# Reshaping a nanobody against a Campylobacter YolD-like protein

The surface this nanobody covered was built around a helix of the YolD-like protein from Campylobacter, where acidic side chains sat among hydrophobic ones. Neighboring loops, a bit of strand and residues near the N-terminus completed the patch. All structures and outcomes here were model predictions, so experiments might show different effects on binding.

Target sequence, possibly one domain of the protein: MKNDRAKIFSSFNPLSTLSKALREQERQASQKLEIDEAKAYENLEILSTLKPGDNISLTYHDGFDCIHLSGLTTQINLKLQKINIAKTEINFNDIYDITKNS

Starting nanobody: QVQLQESGGGLVQAGGSLRLSCAASAAGFILYSMGWYRQAPGKERAAAAAAYNDGNTYAADSVKGRFTISRDNAKNTVYLQMNSLKPEDTAVYYCAAEARLGSGLRYWGQGTQVTVSS

Backbone model:
């Protein structure tokens, strides 16, 4: 039996997913690399502890390229799973690597 | 990585109530969506209820109004309050945790038996 409700856990905003697919079709970007489970778990642990003002370094896929960024966290939204560094907004799911700087 | 441990299953008469608990050993529990699936004998596993990390909840039509999911992020625990139980609710109930990082993180518990006698 196919259970469409079993897939709800992997999708929090179907309309957002559709909009992302349309933008990717229009601009066609480089492939998004996947990180392994251990790295994903490690990133999730760090993200869950972030507060505004933390100094961080991260690498993420912006829809087209892999970008490295360092700076102070200005906003973190755990419900929407987004982080802001100055004017840049980054979805947690697009992060390859994140570390706290000393 | 994440370990999930269910408890609270058992035998109950129709019309009765049970409360399932699922304790998670997970860093970053607040970022996981938590849920309960169930599998009746001879049936496929199906989603029953979910508590998403954003605060929204889901309940399958067959249990709406009878089952209430809740979570306590401070205790890394999700609960399923099951009221007005029917014999067709008899199943093994599985706790699940999912996070949207990389290709997705998903973990399952071992399951707890719920049996509702007529």
């Amino acid at each position: 039996m196919k259970n469409d409700r079993a897939k709800i856990f992997s999708s929090f905003n179907p309309l957002s997913t559709l909009s992302k697919a349309l933008r990717e079709q229009e601009r066609q970007a480089s492939q998004k690399l996947e990180i392994d489970e251990a790295k994903a778990y490690e990133n999730l642990e760090i993200l869950s502890t972030l507060k505004p003002g933390d100094n961080i370094s991260l690498t993420y896929h912006d829809g087209f390229d892999c970008i490295h960024l360092s700076g102070l966290t200005t906003q973190i939204n755990l419900k929407l799973q987004k982080i802001n560094i100055a004017k840049t907004e980054i979805n947690f799911n697009d992060i390859y690597d994140i570390t706290k700087n000393s | 990585q994440v370990q999930l441990q269910e408890s609270g299953g058992g035998l109950v008469q129709a019309g009765g109530s049970l409360r399932l608990s699922c304790a998670a050993s997970a860093a970053g529990f607040i970022l996981y969506s938590m849920g309960w699936y169930r599998q009746a004998p001879g049936k496929e596993r199906a989603a029953a209820a979910a508590a998403y990390n954003d605060g929204n909840t889901y309940a399958a039509d067959s249990v709406k109004g009878r089952f209430t999911i809740s979570r306590d992020n401070a205790k890394n625990t999700v609960y399923l309050q099951m009221n007005s139980l029917k014999p067709e609710d008899t199943a093994v109930y599985y706790c699940a945790a999912e996070a949207r990082l990389g290709s997705g993180l998903r973990y399952w518990g071992q399951g707890t038996q719920v049996t509702v006698s007529s």

Numbering ran sequentially along each chain, with no antibody scheme. In each round, a script made one or two swaps in the template, meaning the best design so far, and the variant was compared with that template.

## Around the rim of the site

Round 1 paired G28E in CDR1 with Y58S in CDR2. The nanobody's Gly28 had grazed the target's Leu44 and Ser48, while its Tyr58 had rested on Ile8. The variant was a poorer predicted binder, and no reliable pose emerged. A new negative charge near the target's Glu45 may have been unwelcome, or the aromatic ring may have been missed.

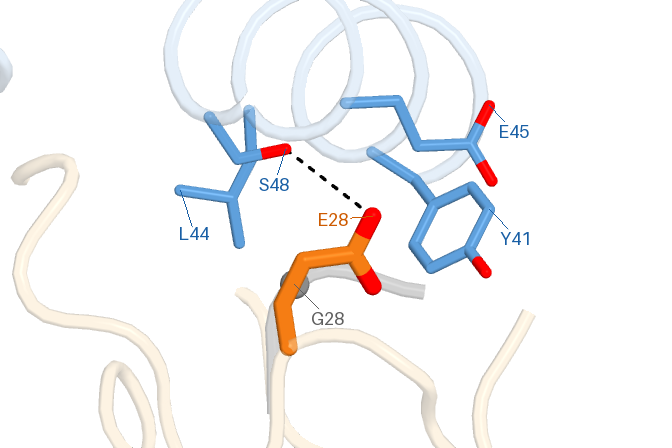
G28E beside the target's Tyr41, Leu44, Glu45 and Ser48, with the old side chain gray, the new one orange and target residues blue. The close-ups each come from a single predicted structure, whose polar contacts are dashed; the description keeps to bonds found in a majority of the models.

Round 2 tried S103D in CDR3, where the serine had only brushed the target's Glu34. The swap was predicted to destabilize the complex and left the pose uncertain. Repulsion was a likely cause, since the target carried Glu34, Asp36 and Glu37 close together.

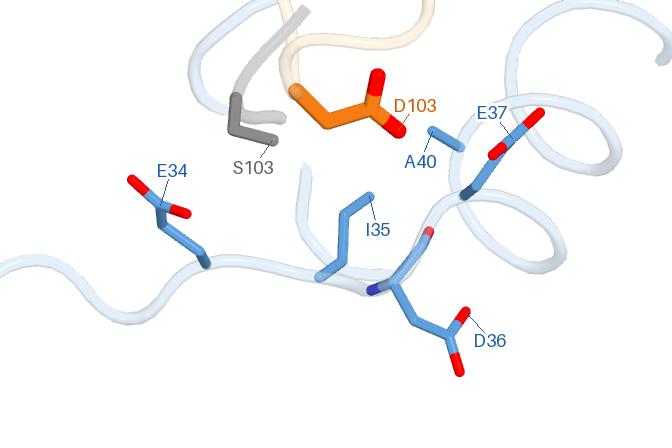
S103D overlaid on the earlier pose, with target residues Glu34 through Glu37 and Ala40.

In round 3, N53K replaced a CDR2 asparagine that lightly touched the target's Leu78, Lys79 and Gln81. It was predicted to be harmful, with no dependable binding geometry. The added positive charge may have sat badly beside Lys79.

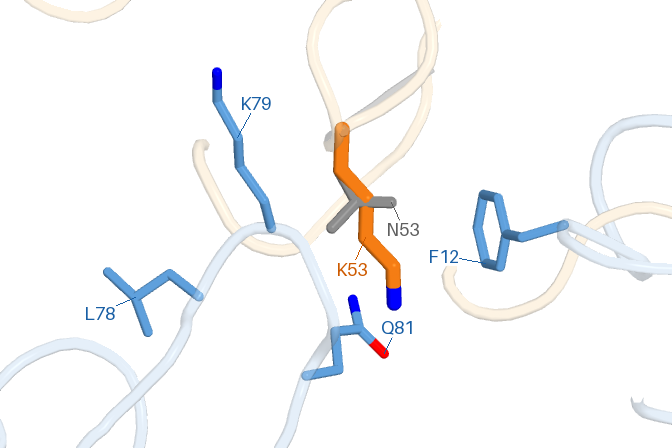
N53K overlaid on the earlier pose, with the target's Phe12, Leu78, Lys79 and Gln81.

## CDR1 against the helix

Round 4 made L31F. The nanobody's Leu31 had nestled among the target's Leu44, Ser48, Leu78, Gln81 and Phe92, and its backbone had hydrogen-bonded to Gln81. Phenylalanine gave a poorer predicted binder that could not be placed with confidence. The pocket was largely hydrophobic, but probably the wrong size or shape for a rigid ring.

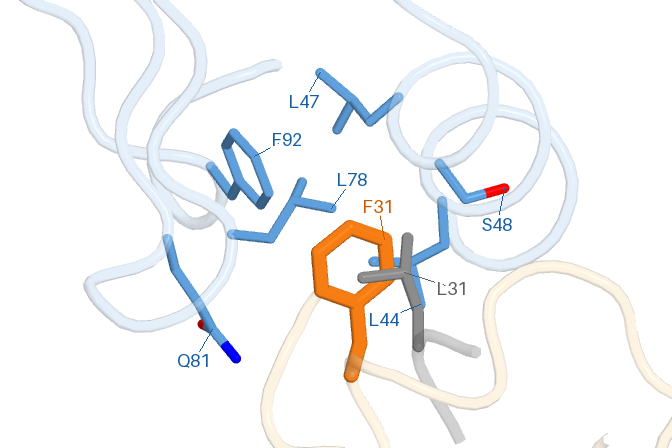
L31F among the target's Leu44, Leu47, Ser48, Leu78, Gln81 and Phe92.

Round 5 combined L31F, at that same pocket, with A50Y in CDR2, whose alanine had lain against the target's Phe9. The pair was predicted to destabilize the complex, again without a trustworthy pose. L31F had already done that alone, so little could be learned about the tyrosine.

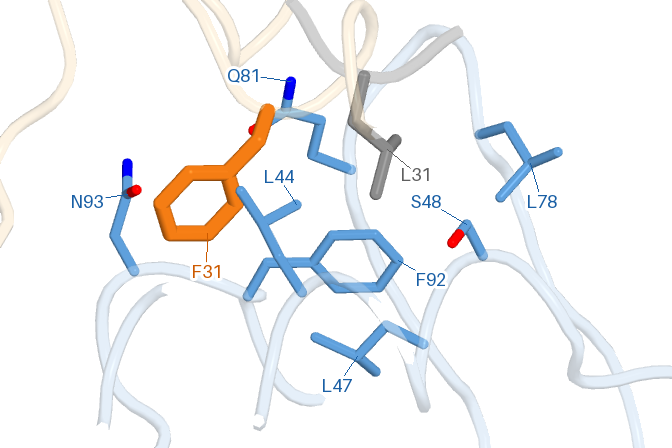
L31F with the target's Leu44, Leu47, Ser48, Leu78, Gln81, Phe92 and Asn93.

Round 6 introduced A27M in CDR1 and E98M in CDR3. The alanine had sat against the target's Glu45, and the glutamate had just reached Phe9. Together the swaps were predicted to be harmful, and the pose was unresolved. A long nonpolar chain might have crowded Glu45, though either methionine could have been responsible.

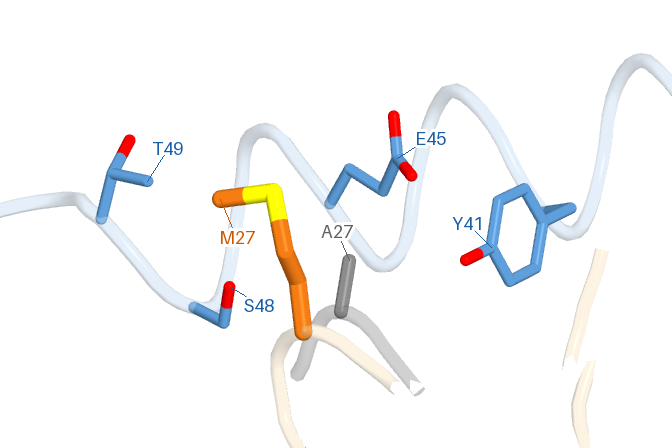
A27M near the target's Tyr41, Glu45, Ser48 and Thr49.

## CDR3 on the hydrophobic face

Round 7 tested L101M, changing a CDR3 leucine that leaned on the target's Ala40, Asn43 and Leu44. This swap was predicted to stabilize the complex, and the variant became the template. Met101 kept Ala40 and Leu44 but traded Asn43 for Phe92. Its unbranched, flexible chain probably reached an aromatic surface that leucine could not.

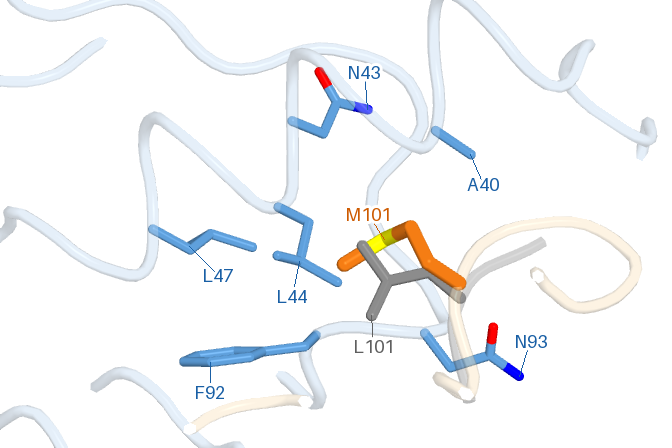
L101M with the target's Ala40, Asn43, Leu44, Leu47, Phe92 and Asn93.

Round 8 followed with M101G, removing the side chain that touched the target's Ala40, Leu44 and Phe92. The result was a much poorer predicted binder with no settled pose. Glycine presumably left that hydrophobic patch uncovered and may also have loosened the loop.

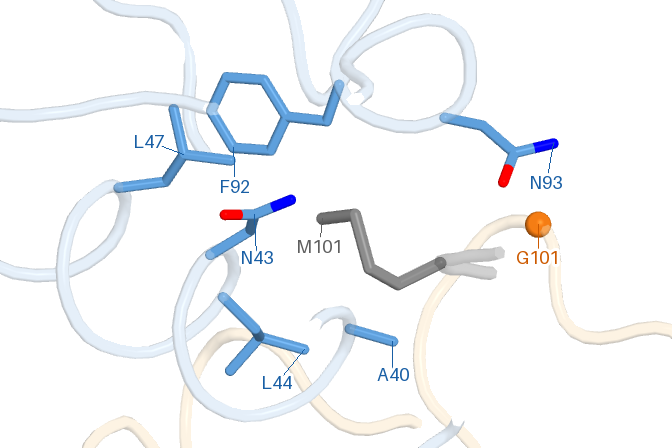
M101G overlaid on the earlier pose, with the target's Ala40, Asn43, Leu44, Leu47, Phe92 and Asn93.

Round 9 exchanged two tyrosines through Y32L and Y107K. In CDR1, Tyr32 had contacted the target's Leu44, and in CDR3, Tyr107 had hydrogen-bonded to Glu37. The combination was predicted to be very harmful, and no credible pose remained. Lysine might seem a natural partner for glutamate, but the rings may have supplied a shape that the replacements lacked. Their separate roles could not be untangled.

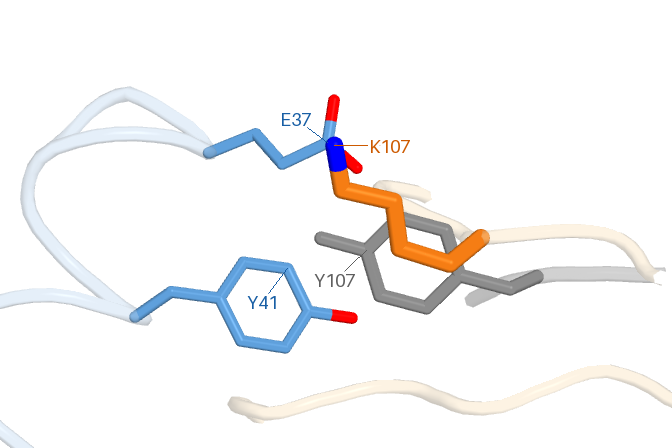
Y107K beside the target's Glu37 and Tyr41.

## The acidic stretch and its neighbors

Round 10 brought S33N in CDR1 and S103R in CDR3. The first serine had rested on the target's Phe9, and the second by then made a backbone hydrogen bond to Glu34. This was a better predicted binder, and both swaps entered the template.

Arg103 kept the backbone bond and also lay against Glu34, while Asn33 merely skimmed the target's Phe9 and Phe12. The pose shifted, so that the nanobody's Met101 gained Ile35 and its Tyr32 lost Leu44. A positive charge suiting the acidic stretch would fit the aspartate result in round 2, although neither swap was tested alone.

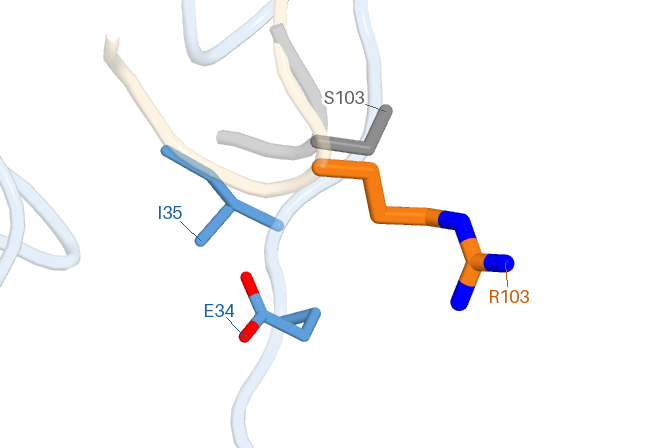
S103R next to the target's Glu34 and Ile35.

Round 11 joined L31I to L105Q. Leu31 still filled the pocket lined by the target's Leu44, Leu78 and Phe92, and Leu105 in CDR3 covered Glu37 and Ala40. The swaps were predicted to destabilize the complex severely, leaving no convincing pose. Isoleucine branches closer to the backbone and may have fitted badly, while glutamine put a polar group over Ala40. Either could have explained the drop.

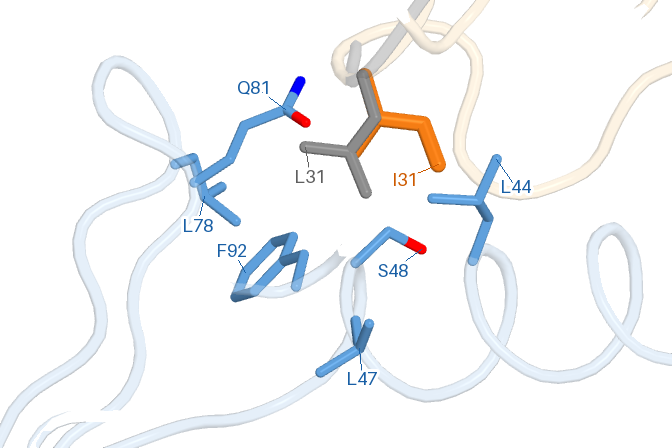
L31I overlaid on the earlier pose, with the target's Leu44, Leu47, Ser48, Leu78, Gln81 and Phe92.

Round 12 made G104L at a CDR3 glycine that had no consistent contact with the target. The variant was a far better predicted binder and took over as the template.

Leu104 itself only grazed the target's Glu34, which hardly explained the gain, but the pose moved. The nanobody's Gly102 formed a backbone-to-backbone hydrogen bond with Ile35, the Met101 backbone bonded to Asn93, and Tyr32 returned to Leu44. Meanwhile, Met101 let go of Ile35, and the nanobody's Ile30 left Leu78. Replacing a flexible glycine may have steadied CDR3 in a shape suited to those backbone bonds.

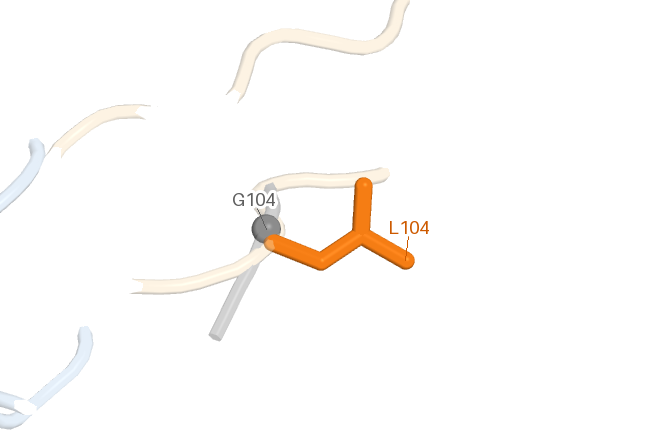
G104L, with no target residue close enough to be drawn.

## The two ends of the helical patch

Round 13 combined L31A with Y107H. Leu31 had occupied its usual pocket, with its backbone bonded to the target's Gln81, and Tyr107 had bonded to Glu37. The prediction was a much less stable complex.

Ala31 retained the backbone bond but none of the packing. His107 turned from Glu37 to the target's Tyr41, touching it and hydrogen-bonding to it. In the shifted pose, the nanobody's Ile30 met Leu78 and Lys79, its Asn53 exchanged bonds to Leu78 and Gln81 for one to the Lys79 backbone, and Met101 lost its bond to Asn93. The emptied pocket was a plausible cause, though the histidine may have contributed.

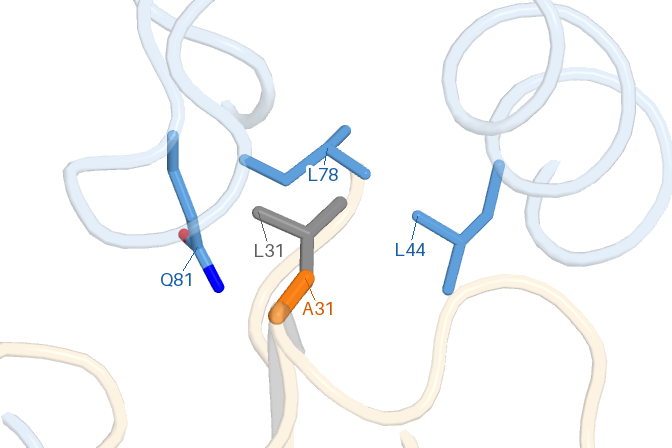
L31A with the target's Leu44, Leu78 and Gln81, the old binder overlaid on the new pose.

## CDR2 beside a target loop

Round 14 tried D54E on a CDR2 aspartate that lay against the target's Lys79. It was predicted to be harmless but no improvement, so the template kept aspartate. Glu54 touched the same lysine, suggesting that the charge mattered more than the length, or that the position was simply tolerant.

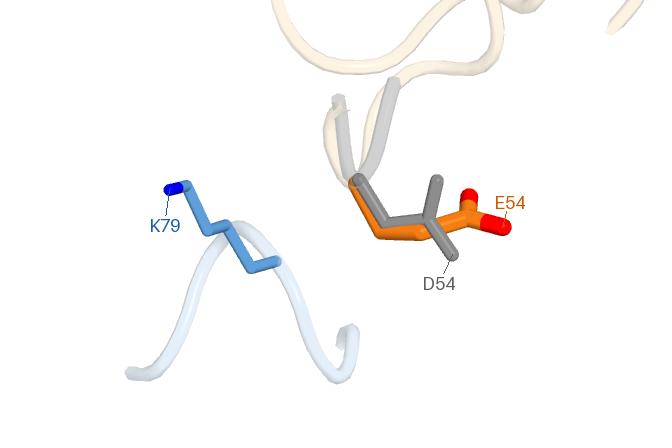
D54E with the target's Lys79, the old binder overlaid on the new pose.

## Along the CDR3 loop

Round 15 paired R103F with L105A. The arginine by now stretched across the target's Glu34, Asp36, Glu37 and Ala40 and hydrogen-bonded to the Ile35 backbone, while the leucine covered Glu37 and Ala40. The pair was predicted to be strongly harmful, and no reliable pose was found. Phenylalanine offered the acidic stretch no charge or side-chain hydrogen bond, and alanine covered less helix, so both may have counted.

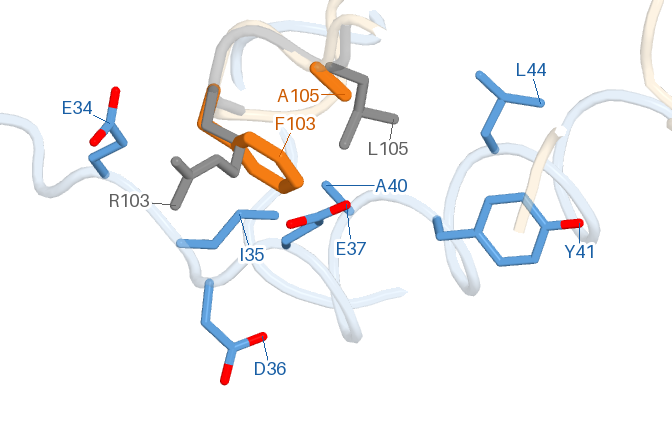
R103F and L105A overlaid on the earlier pose, with target residues Glu34 through Glu37, Ala40, Tyr41 and Leu44.

Round 16 changed that leucine over the target's Glu37 and Ala40 on its own, through L105M. Predicted stability was essentially unchanged, and the swap was not carried forward. Met105 touched Ala40 and Tyr41, while the nanobody's Tyr107 settled against Glu37 and its Met101 reached Leu47. A similarly sized hydrophobic chain apparently served equally well.

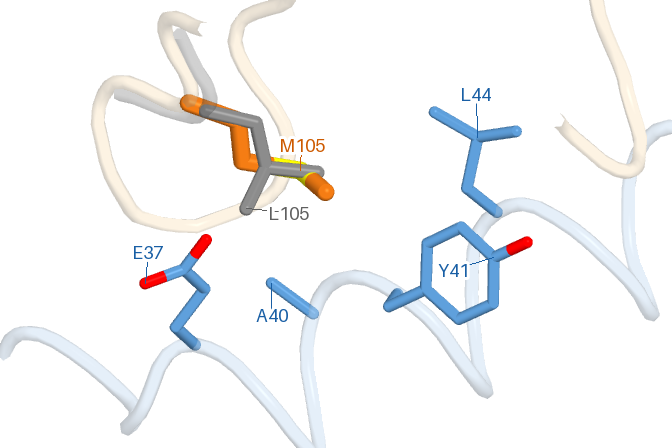
L105M with the target's Glu37, Ala40, Tyr41 and Leu44.

Round 17 made G102Y, replacing a glycine whose backbone hydrogen-bonded to the main chain of the target's Ile35 and Asn93. The swap was predicted to destabilize the complex greatly.

Tyr102 nevertheless found partners on the target. It lay against Ile35, Ala40 and Asn93, bonded to Asn43 and the Ile95 backbone, and used its own backbone to reach Ser30 and Asn93. But the backbone-to-backbone pairing vanished and the pose shifted. The nanobody's Leu31 and Asn53 lost their bonds to Gln81, and Met101 left Ala40. New contacts from its Tyr37 to Phe12, and from its Arg100 to Lys79 and Gln81, did not compensate. Glycine's small size had probably let the loop approach closely enough to pair with the target's backbone.

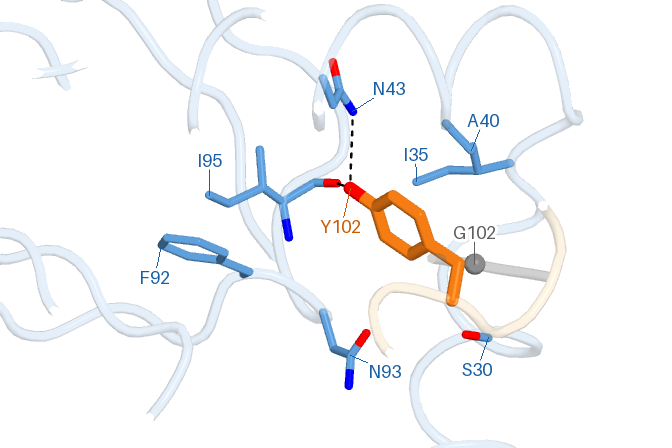
G102Y with the target's Ser30, Ile35, Ala40, Asn43, Phe92, Asn93 and Ile95, the old binder overlaid on the new pose.

## The whole interface

The best design was the template from round 12, carrying S33N, L101M, S103R and G104L. It was a far better predicted binder than the starting nanobody, with a confidently modelled interface.

Final nanobody: QVQLQESGGGLVQAGGSLRLSCAASAAGFILYNMGWYRQAPGKERAAAAAAYNDGNTYAADSVKGRFTISRDNAKNTVYLQMNSLKPEDTAVYYCAAEARMGRLLRYWGQGTQVTVSS

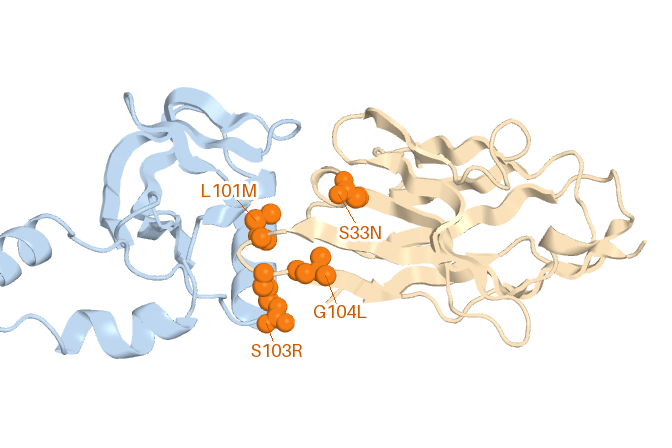
The whole final complex, with the target pale blue, the nanobody pale orange and the side chains that differ from the start as orange spheres.

The predictions favored two hydrophobic anchors around the target's Leu44 and Phe92: leucine at nanobody position 31 and methionine at 101. Every variant that altered Leu31 fared worse, although only phenylalanine was tested alone. In CDR3, they favored glycine at 102 for backbone pairing with the target's Ile35 and Asn93, arginine at 103 along the acidic stretch, leucine over glycine at 104, and leucine or methionine at 105 over Ala40.

Around this core, the best model kept the nanobody's Tyr32 on Leu44 and Tyr107 bonded to Glu37, though neither was changed in isolation. It also had Asn53 bonded to the target's Leu78 and Gln81, and either acidic residue served at 54 beside Lys79. The predictions argued against bulky rings at 31 or 102, stripping the side chain from 101, and placing like charges together, as with aspartate at 103 or lysine at 53.